# Designing a minibinder for a PIK helical domain

An aspartate on a short loop marks one end of this binding site, a stretch of helices rich in leucine and edged with charged residues. The target is a PIK helical domain-containing protein from Sauria, possibly just one domain of it, and the binder is a 93-residue miniprotein. Every structure and outcome described here is computed, not measured.

Target sequence: MSVIEEHANWIISREQGFNYNHAGLSNRIARDNELRDNDKEQLRAICTRDPLSEITEQEKDFLWSHRHYCVSMPEILPKLLLSVKWNSRDEVAQMYCLIKDWPQIRPEQAMELLDCNYPDPMVRAFAIRCLEKYLTDDKLSQYLIQLVQVLRSV

Starting binder: NNPGETEADRIRREMIDFTFPFILRNLNRLERAIARDDDQTDAEYEQIKRTLYQLRGLVAMDSDPDNVRRGTAAINRTLRVARRKQRELRRRQ

This is the structural model for those sequences.
């Protein structure tokens, strides 16, 4: 395991086990089990919101500040991507590190990432990888129908 | 930038260019899946054909002539299979 992968794993464990202001292994386990339900609930509310709904600047800051927890709620990725300051090299680099190990998302959301609201090539490459992973015989026509709808709706 | 192209058309072309490998792989697998499957309904064949006609128009916008050629060929092969299977279904009814 590389030093980078070890650091990423430590960051994920810290986010799941601690508020940013706390330390200690036993405290991490206890706090992960008792993470603020209000924060988790707010993240889920943003996650389930209509993809066309706008995200306020306050909500973007909230999403970005909790970006490491968002890995455990992978379907929030489209909202998180809209929260990145794409003119900031530092934020883009951090987002690319998250995308590298991001869990696969549902094909329907991968299709969303291919529309014009997500112009970044690394994001589009991730979307393609997700679609290719879920390319099954039972879903082939459905994926084409959805893609045609996305391409025509531009 | 192609002269005379609307912004919407440029965005669509770029999206088609980017998604073409997925489109082609999906089409190749769909062709084989349709050929193997006897459980499709007449309505499902009609929907598949409609989607393939729409996709053919979109693939024609790809900036790479090889992609246009390969994509159109794959769509036409898949249409031939779907039409054959639909005829076979209608004969059984």
């Amino acid at each position: 395991m590389s030093v980078i992968e070890e650091h990423a794993n430590w960051i994920i464990s810290r986010e799941q086990g601690f508020n940013y202001n706390h330390a200690g292994l036993s405290n991490r386990i206890a706090r992960d089990n008792e993470l603020r339900d209000n924060d988790k609930e707010q993240l889920r509310a943003i996650c389930t919101r209509d993809p066309l709904s706008e995200i306020t600047e306050q909500e973007k800051d909230f999403l970005w500040s909790h970006r490491h927890y968002c890995v455990s709620m992978p379907e929030i990725l489209p909202k998180l991507l809209l929260s990145v300051k794409w003119n900031s090299r530092d934020e883009v680099a951090q987002m690319y590190c998250l995308i590298k190990d991001w869990p696969q998302i549902r094909p329907e959301q991968a299709m969303e990432l291919l529309d014009c609201n997500y112009p970044d090539p690394m994001v589009r490459a991730f979307a393609i990888r997700c679609l290719e992973k879920y390319l099954t015989d039972d879903k082939l026509s459905q994926y084409l129908i959805q893609l045609v709808q996305v391409l025509r709706s531009v | 930038n192609n002269p005379g192209e609307t912004e919407a058309d440029r965005i669509r072309r770029e999206m088609i260019d980017f998604t073409f490998p997925f489109i082609l792989r999906n089409l190749n697998r769909l062709e084989r899946a349709i050929a193997r499957d006897d459980d499709q309904t007449d309505a499902e064949y009609e929907q598949i054909k409609r989607t393939l006609y729409q996709l053919r128009g979109l693939v024609a916008m790809d900036s790479d002539p090889d992609n246009v050629r390969r994509g159109t060929a794959a769509i036409n092969r898949t249409l031939r299979v779907a039409r054959r299977k639909q005829r076979e279904l209608r004969r059984r009814q």

The binder's first helix runs along the site, from target Val154 to the loop aspartate, Asp137. Its second helix covers target Leu144, Ile145, Val148, Leu151 and Arg152. Each variant is made from, and compared with, the current lead, initially the starting binder. Mutations are always in the binder.

## Leu55 to Ile

Leu55 to Ile is expected to hurt, and no reliable binding pose emerges. The leucine, on the second helix, rests against target Leu144 and Val148. Isoleucine is equally hydrophobic but branches nearer the backbone, so shape probably matters here.

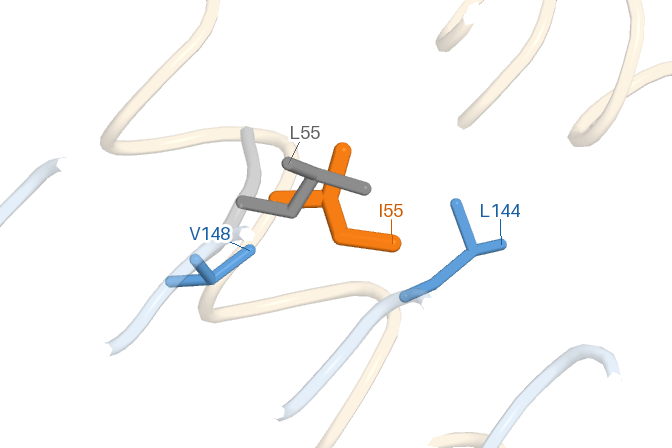
Leu55 to Ile beside target Leu144 and Val148, with the old side chain gray, the new one orange and target residues blue. Throughout, dashed lines are the polar contacts of just the one model drawn; a bond that most other predictions lack is treated as absent in the text.

## Phe18 to Lys

Changing Phe18 to Lys is expected to give a much weaker binder. The first-helix ring lies against target Arg124 and Ala125, whereas the variant cannot be placed with confidence. Lysine's positive charge plausibly repels the arginine.

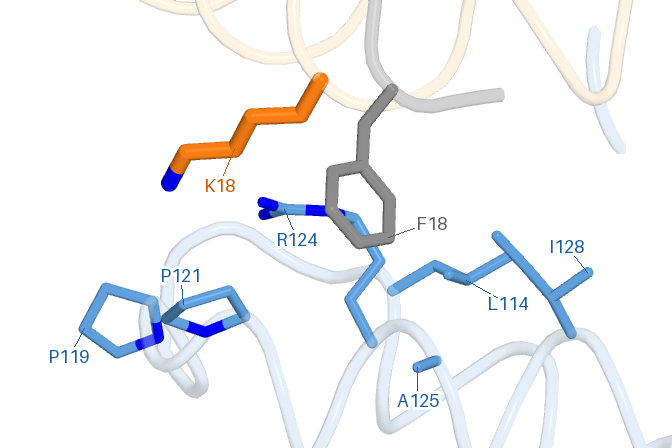
Phe18 to Lys near target Pro121, Arg124, Ala125 and Ile128.

## Ala33 to Gly

Ala33 to Gly is expected to hurt badly, leaving the pose uncertain. Alanine touches target Asp137 from late in the first helix. Glycine removes that methyl group and may also loosen the helix.

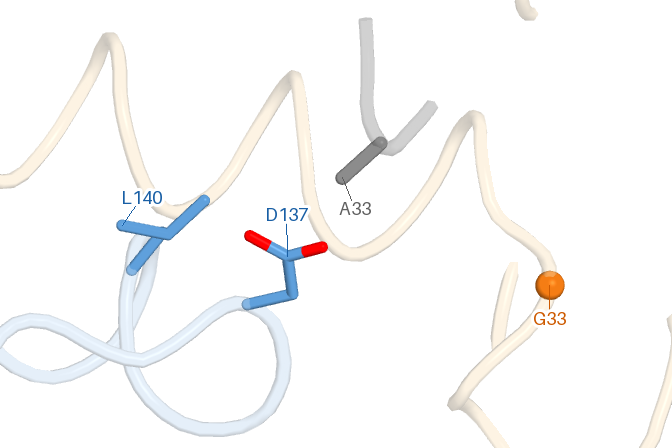
Ala33 to Gly, overlaid on the earlier pose, with target Asp137 and Leu140.

## Asn26 to Asp

With Asn26 to Asp, a far weaker binder is expected, and no dependable pose is found. Asparagine sits among target Leu135, Leu140 and Leu144 and hydrogen-bonds to the Leu140 backbone. Aspartate cannot donate such a bond, and its charge is probably costly among leucines.

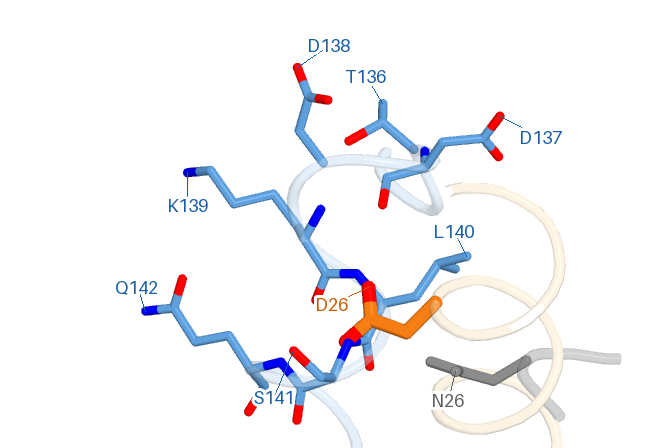
Asn26 to Asp, overlaid on the earlier pose, near target Asp137, Leu140 and Ser141.

## Ile23 to Pro

Ile23 to Pro is expected to hurt severely. Isoleucine meets target Leu147, while the variant has no convincing placement. A proline likely distorts the helix that supplies most of the interface.

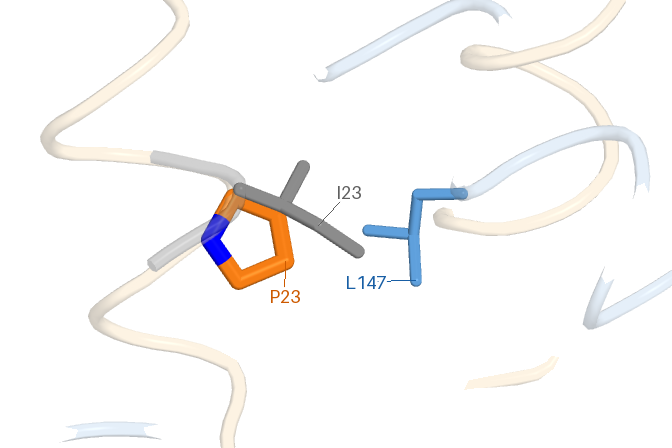
Ile23 to Pro, overlaid on the earlier pose, with target Leu147.

## Met15 to Ala

Met15 to Ala is expected to help. Methionine presses on target Asp115, Leu151 and Val154, whereas alanine only grazes Leu114, Arg124 and Leu151. A small side chain may let the first helix settle differently: binder Ile11 gains target Cys116 and binder Phe18 gains Pro121, although some other contacts lapse. This variant becomes the current lead.

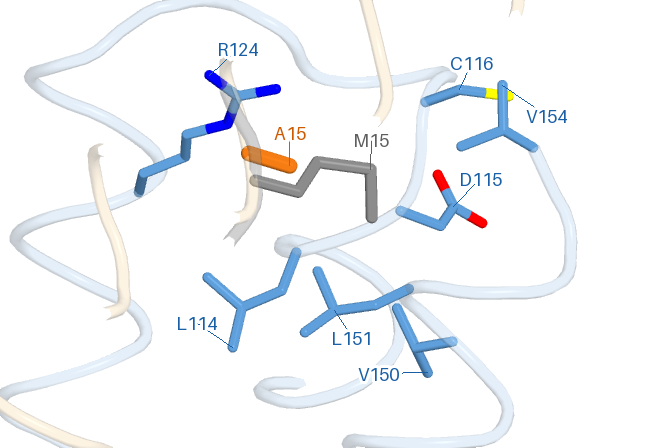
Met15 to Ala among target Leu114, Asp115, Arg124, Leu151 and Val154.

## Leu30 to His

Leu30 to His is expected to make a weaker binder. Histidine keeps leucine's contact with target Leu140 and adds Ser141 and Leu144. Its polar ring may suit this greasy patch less well, despite touching more of it.

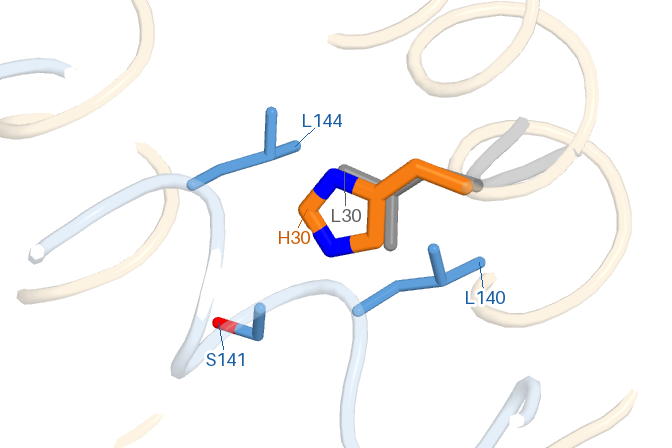
Leu30 to His against target Leu140, Ser141 and Leu144.

## Phe18 to Asp

Replacing Phe18 with Asp is expected to yield a stronger binder. In the current lead, the ring touches target Ile4, Pro121, Arg124, Ala125 and Ile128. Aspartate keeps only Arg124 but forms a salt bridge with it, while binder Thr19 picks up Ile128. Given the lysine result, charge pairing is the likely benefit. Asp18 joins Ala15 in the current lead.

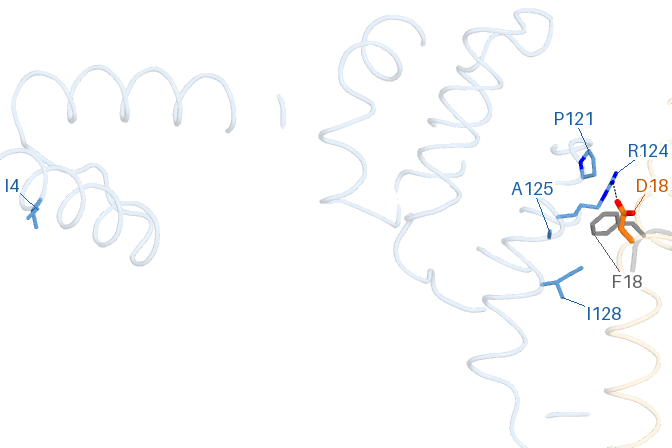
Phe18 to Asp with target Pro121, Arg124, Ala125 and Ile128.

## Asn26 to Arg

Asn26 to Arg is expected to hurt greatly. Asparagine now contacts target Leu140 and Leu144, and arginine leaves the complex without a trustworthy pose. This leucine-lined spot appears to reject either charge.

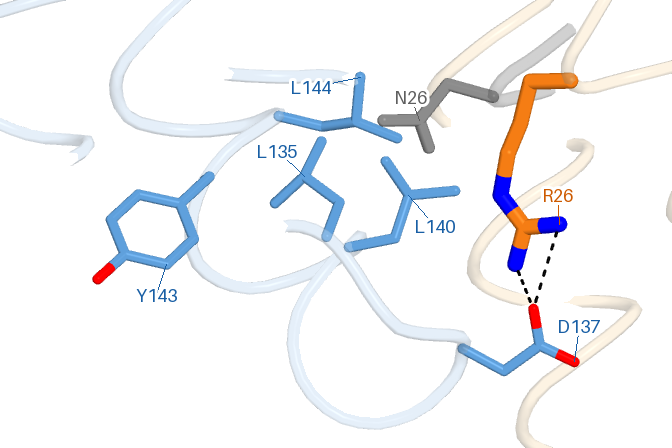
Asn26 to Arg near target Leu135, Leu140, Tyr143 and Leu144.

## Arg12 to Lys

Arg12 to Lys is expected to make little difference. Lysine still touches target Val154 but loses arginine's packing and backbone hydrogen bond with Leu151, so those contacts seem dispensable. The current lead keeps arginine.

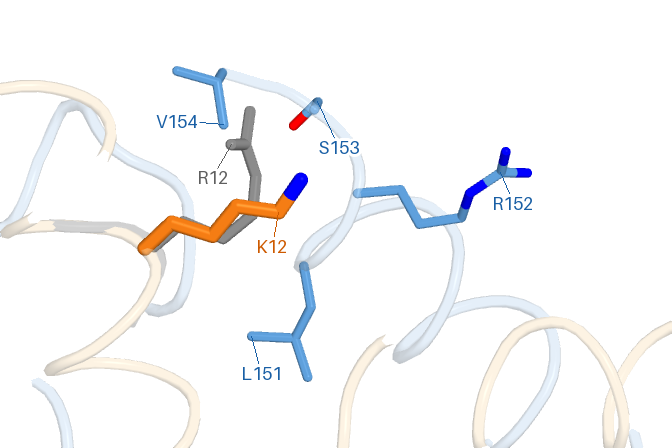
Arg12 to Lys beside target Leu151, Arg152 and Val154.

## Ile16 to Met

Swapping Ile16 for Met is expected to produce a much weaker binder. Methionine leans on target Leu151, which isoleucine only brushes. However, binder Gln47 and Thr51 lose target Ile145 and Leu144, respectively, suggesting that the longer side chain shifts the second helix.

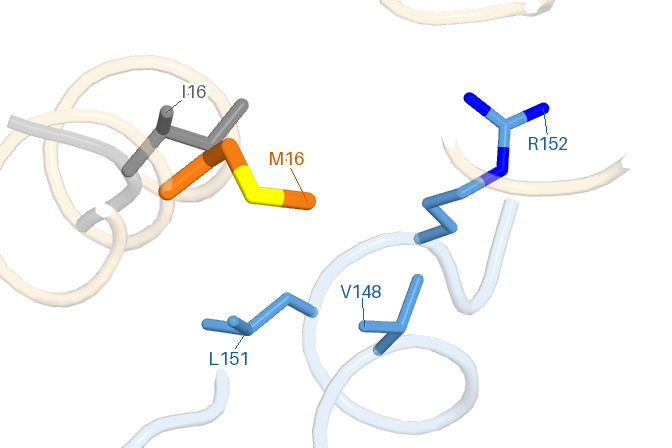
Ile16 to Met near target Val148, Leu151 and Arg152.

## Leu55 to Phe

Leu55 to Phe is expected to hurt considerably. Leucine now touches only target Val148. The ring also reaches Leu144, but binder Asn26 loses its contact with that residue. As with isoleucine, hydrophobicity alone seems no substitute for leucine's shape.

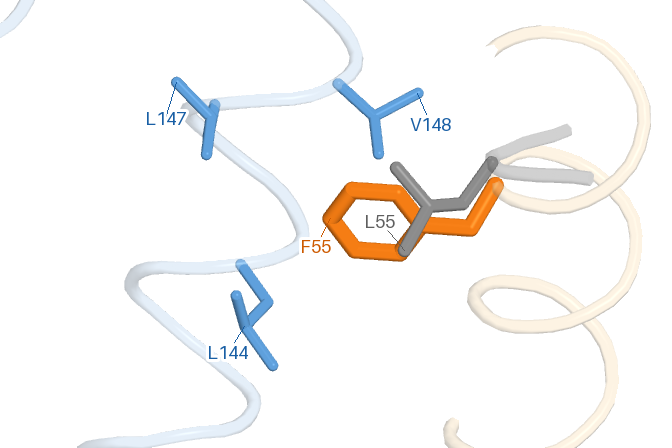
Leu55 to Phe against target Leu144, Leu147 and Val148.

## Gln47 to Asn

Gln47 to Asn is expected to be a far weaker binder, with no well-defined pose. Glutamine reaches target Ile145 from the second helix. Asparagine may fall short, and it also favors helices less.

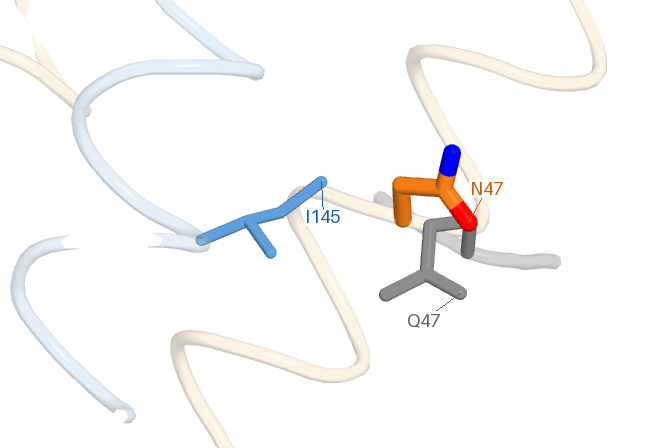
Gln47 to Asn, overlaid on the earlier pose, with target Ile145.

## Leu27 to Lys

Leu27 to Lys is expected to hurt a great deal. Leucine only skims target Leu144, and lysine finds no consistent partner. Further along the helix, binder Ala15 and Asp18 lose packing against target Arg124. The leucine may support the binder's own fold, which a charge could disturb.

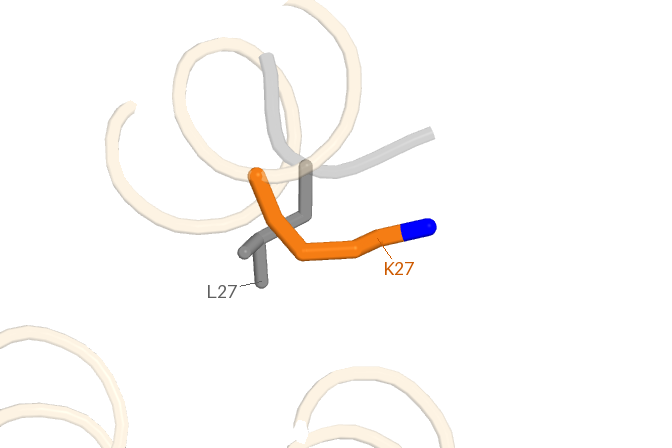
Leu27 to Lys, with the old binder overlaid on the new pose and no target residue near enough to draw.

## Ile23 to Tyr

From Ile23 to Tyr, a much weaker binder is expected. Isoleucine's contact with target Leu147 gives way to an unresolved pose. The large ring probably does not fit this central position.

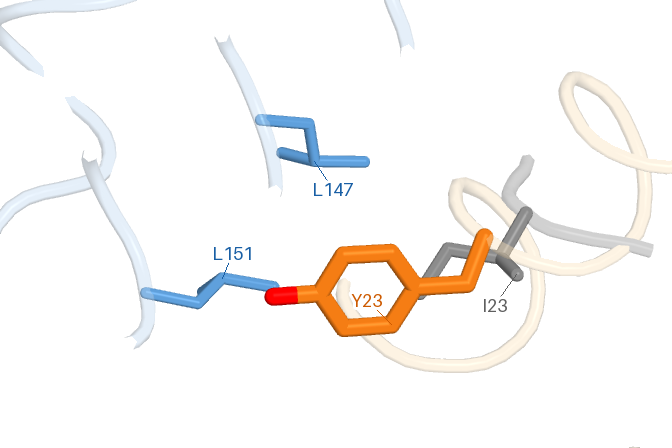
Ile23 to Tyr, overlaid on the earlier pose, with target Leu147 and Leu151.

## Ala15 to Tyr

Ala15 to Tyr is expected to hurt sharply. Alanine now touches target Arg124, and tyrosine adds Leu114, Asp115, Val154 and a hydrogen bond to the Asp115 backbone. Yet binder Ile11 loses target Cys116 and Pro119, and binder Thr19 loses Leu114. Bulk here may prop the helix away, consistent with the methionine result.

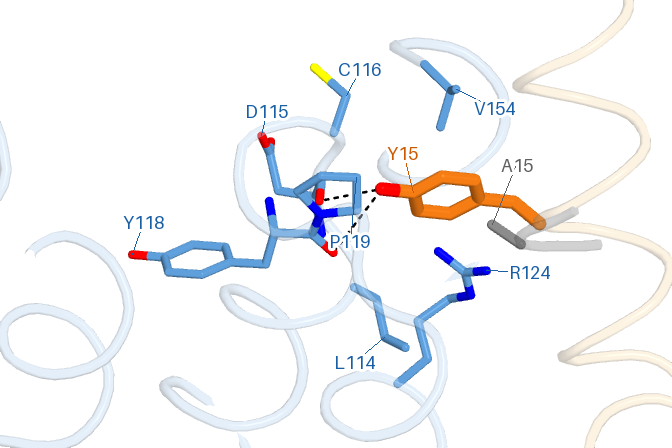
Ala15 to Tyr among target Leu114, Asp115, Arg124 and Val154.

## Asn26 to Tyr

Asn26 to Tyr is expected to be a stronger binder. Tyrosine retains target Leu140 and Leu144, hydrogen-bonds to their backbones, and extends to Leu135 and Leu147. Binder Ile16 and Ile23 also gain target Leu151. An uncharged ring with a polar tip seems to suit this pocket. Tyr26 is carried into the current lead.

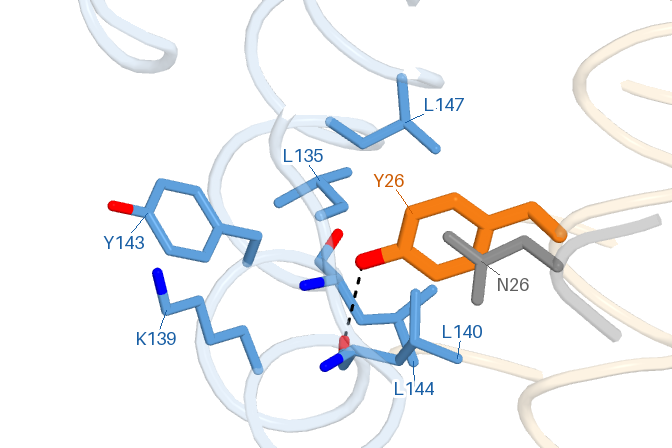
Asn26 to Tyr among target Leu135, Leu140, Leu144 and Leu147.

## Arg29 to His

Arg29 to His is expected to hurt. Both side chains hydrogen-bond to the backbone of target Leu135, but histidine trades the Asp137 salt bridge and Leu140 contact for packing against Leu135. Being shorter and mostly neutral, it probably complements the acidic loop less well.

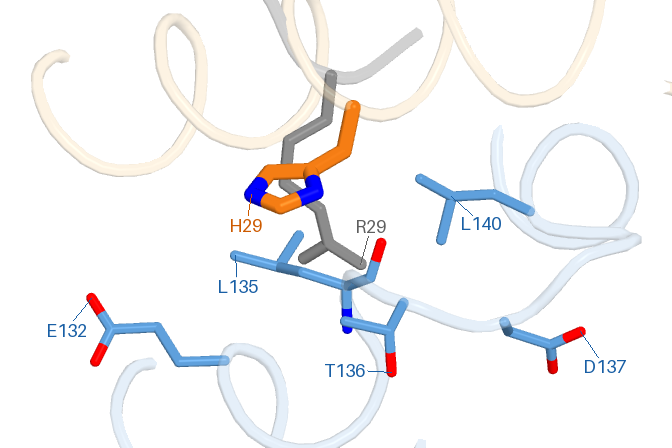
Arg29 to His near target Leu135, Asp137 and Leu140.

## What the target wants from a binder

The best design combines Met15 to Ala, Phe18 to Asp and Asn26 to Tyr. It is expected to be a much stronger binder than the start, and its interface is modelled with confidence.

Final binder: NNPGETEADRIRREAIDDTFPFILRYLNRLERAIARDDDQTDAEYEQIKRTLYQLRGLVAMDSDPDNVRRGTAAINRTLRVARRKQRELRRRQ

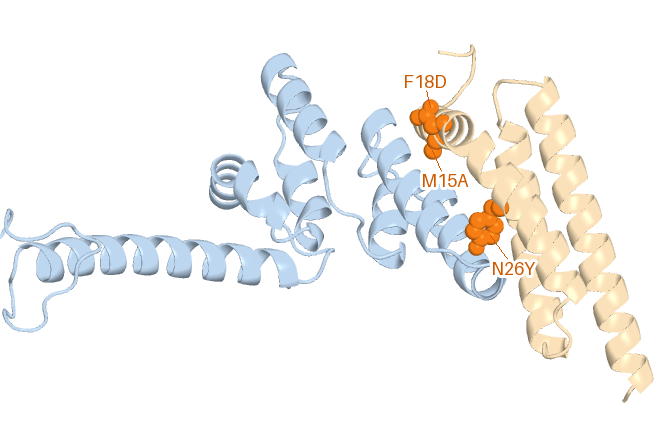
The final complex, with the target pale blue, the binder pale orange and side chains that differ from the start as orange spheres.

The predictions favor a hydrophobic center with complementary charges around it. Binder Tyr26 fills the pocket of target Leu135, Leu140, Leu144 and Leu147, with Phe22, Ile23 and Leu30 packing nearby. At the rim, binder Asp18 pairs with target Arg124, Arg25 with Glu132, and Arg29 and Arg36 with Asp137. On the second helix, Gln47, Thr51, Leu55 and Leu58 cover the target from Leu144 to Arg152. Binder position 15 does best small, while position 12 accepts arginine or lysine.

The predictions disfavor positive charge at binder positions 18 and 27, either charge at 26, histidine at 29 or 30, and proline at 23 or glycine at 33. They also disfavor reshaping Ile16, Ile23, Gln47 or Leu55. Extra contacts are a poor guide on their own, since several side chains that touch more of the target are expected to weaken binding.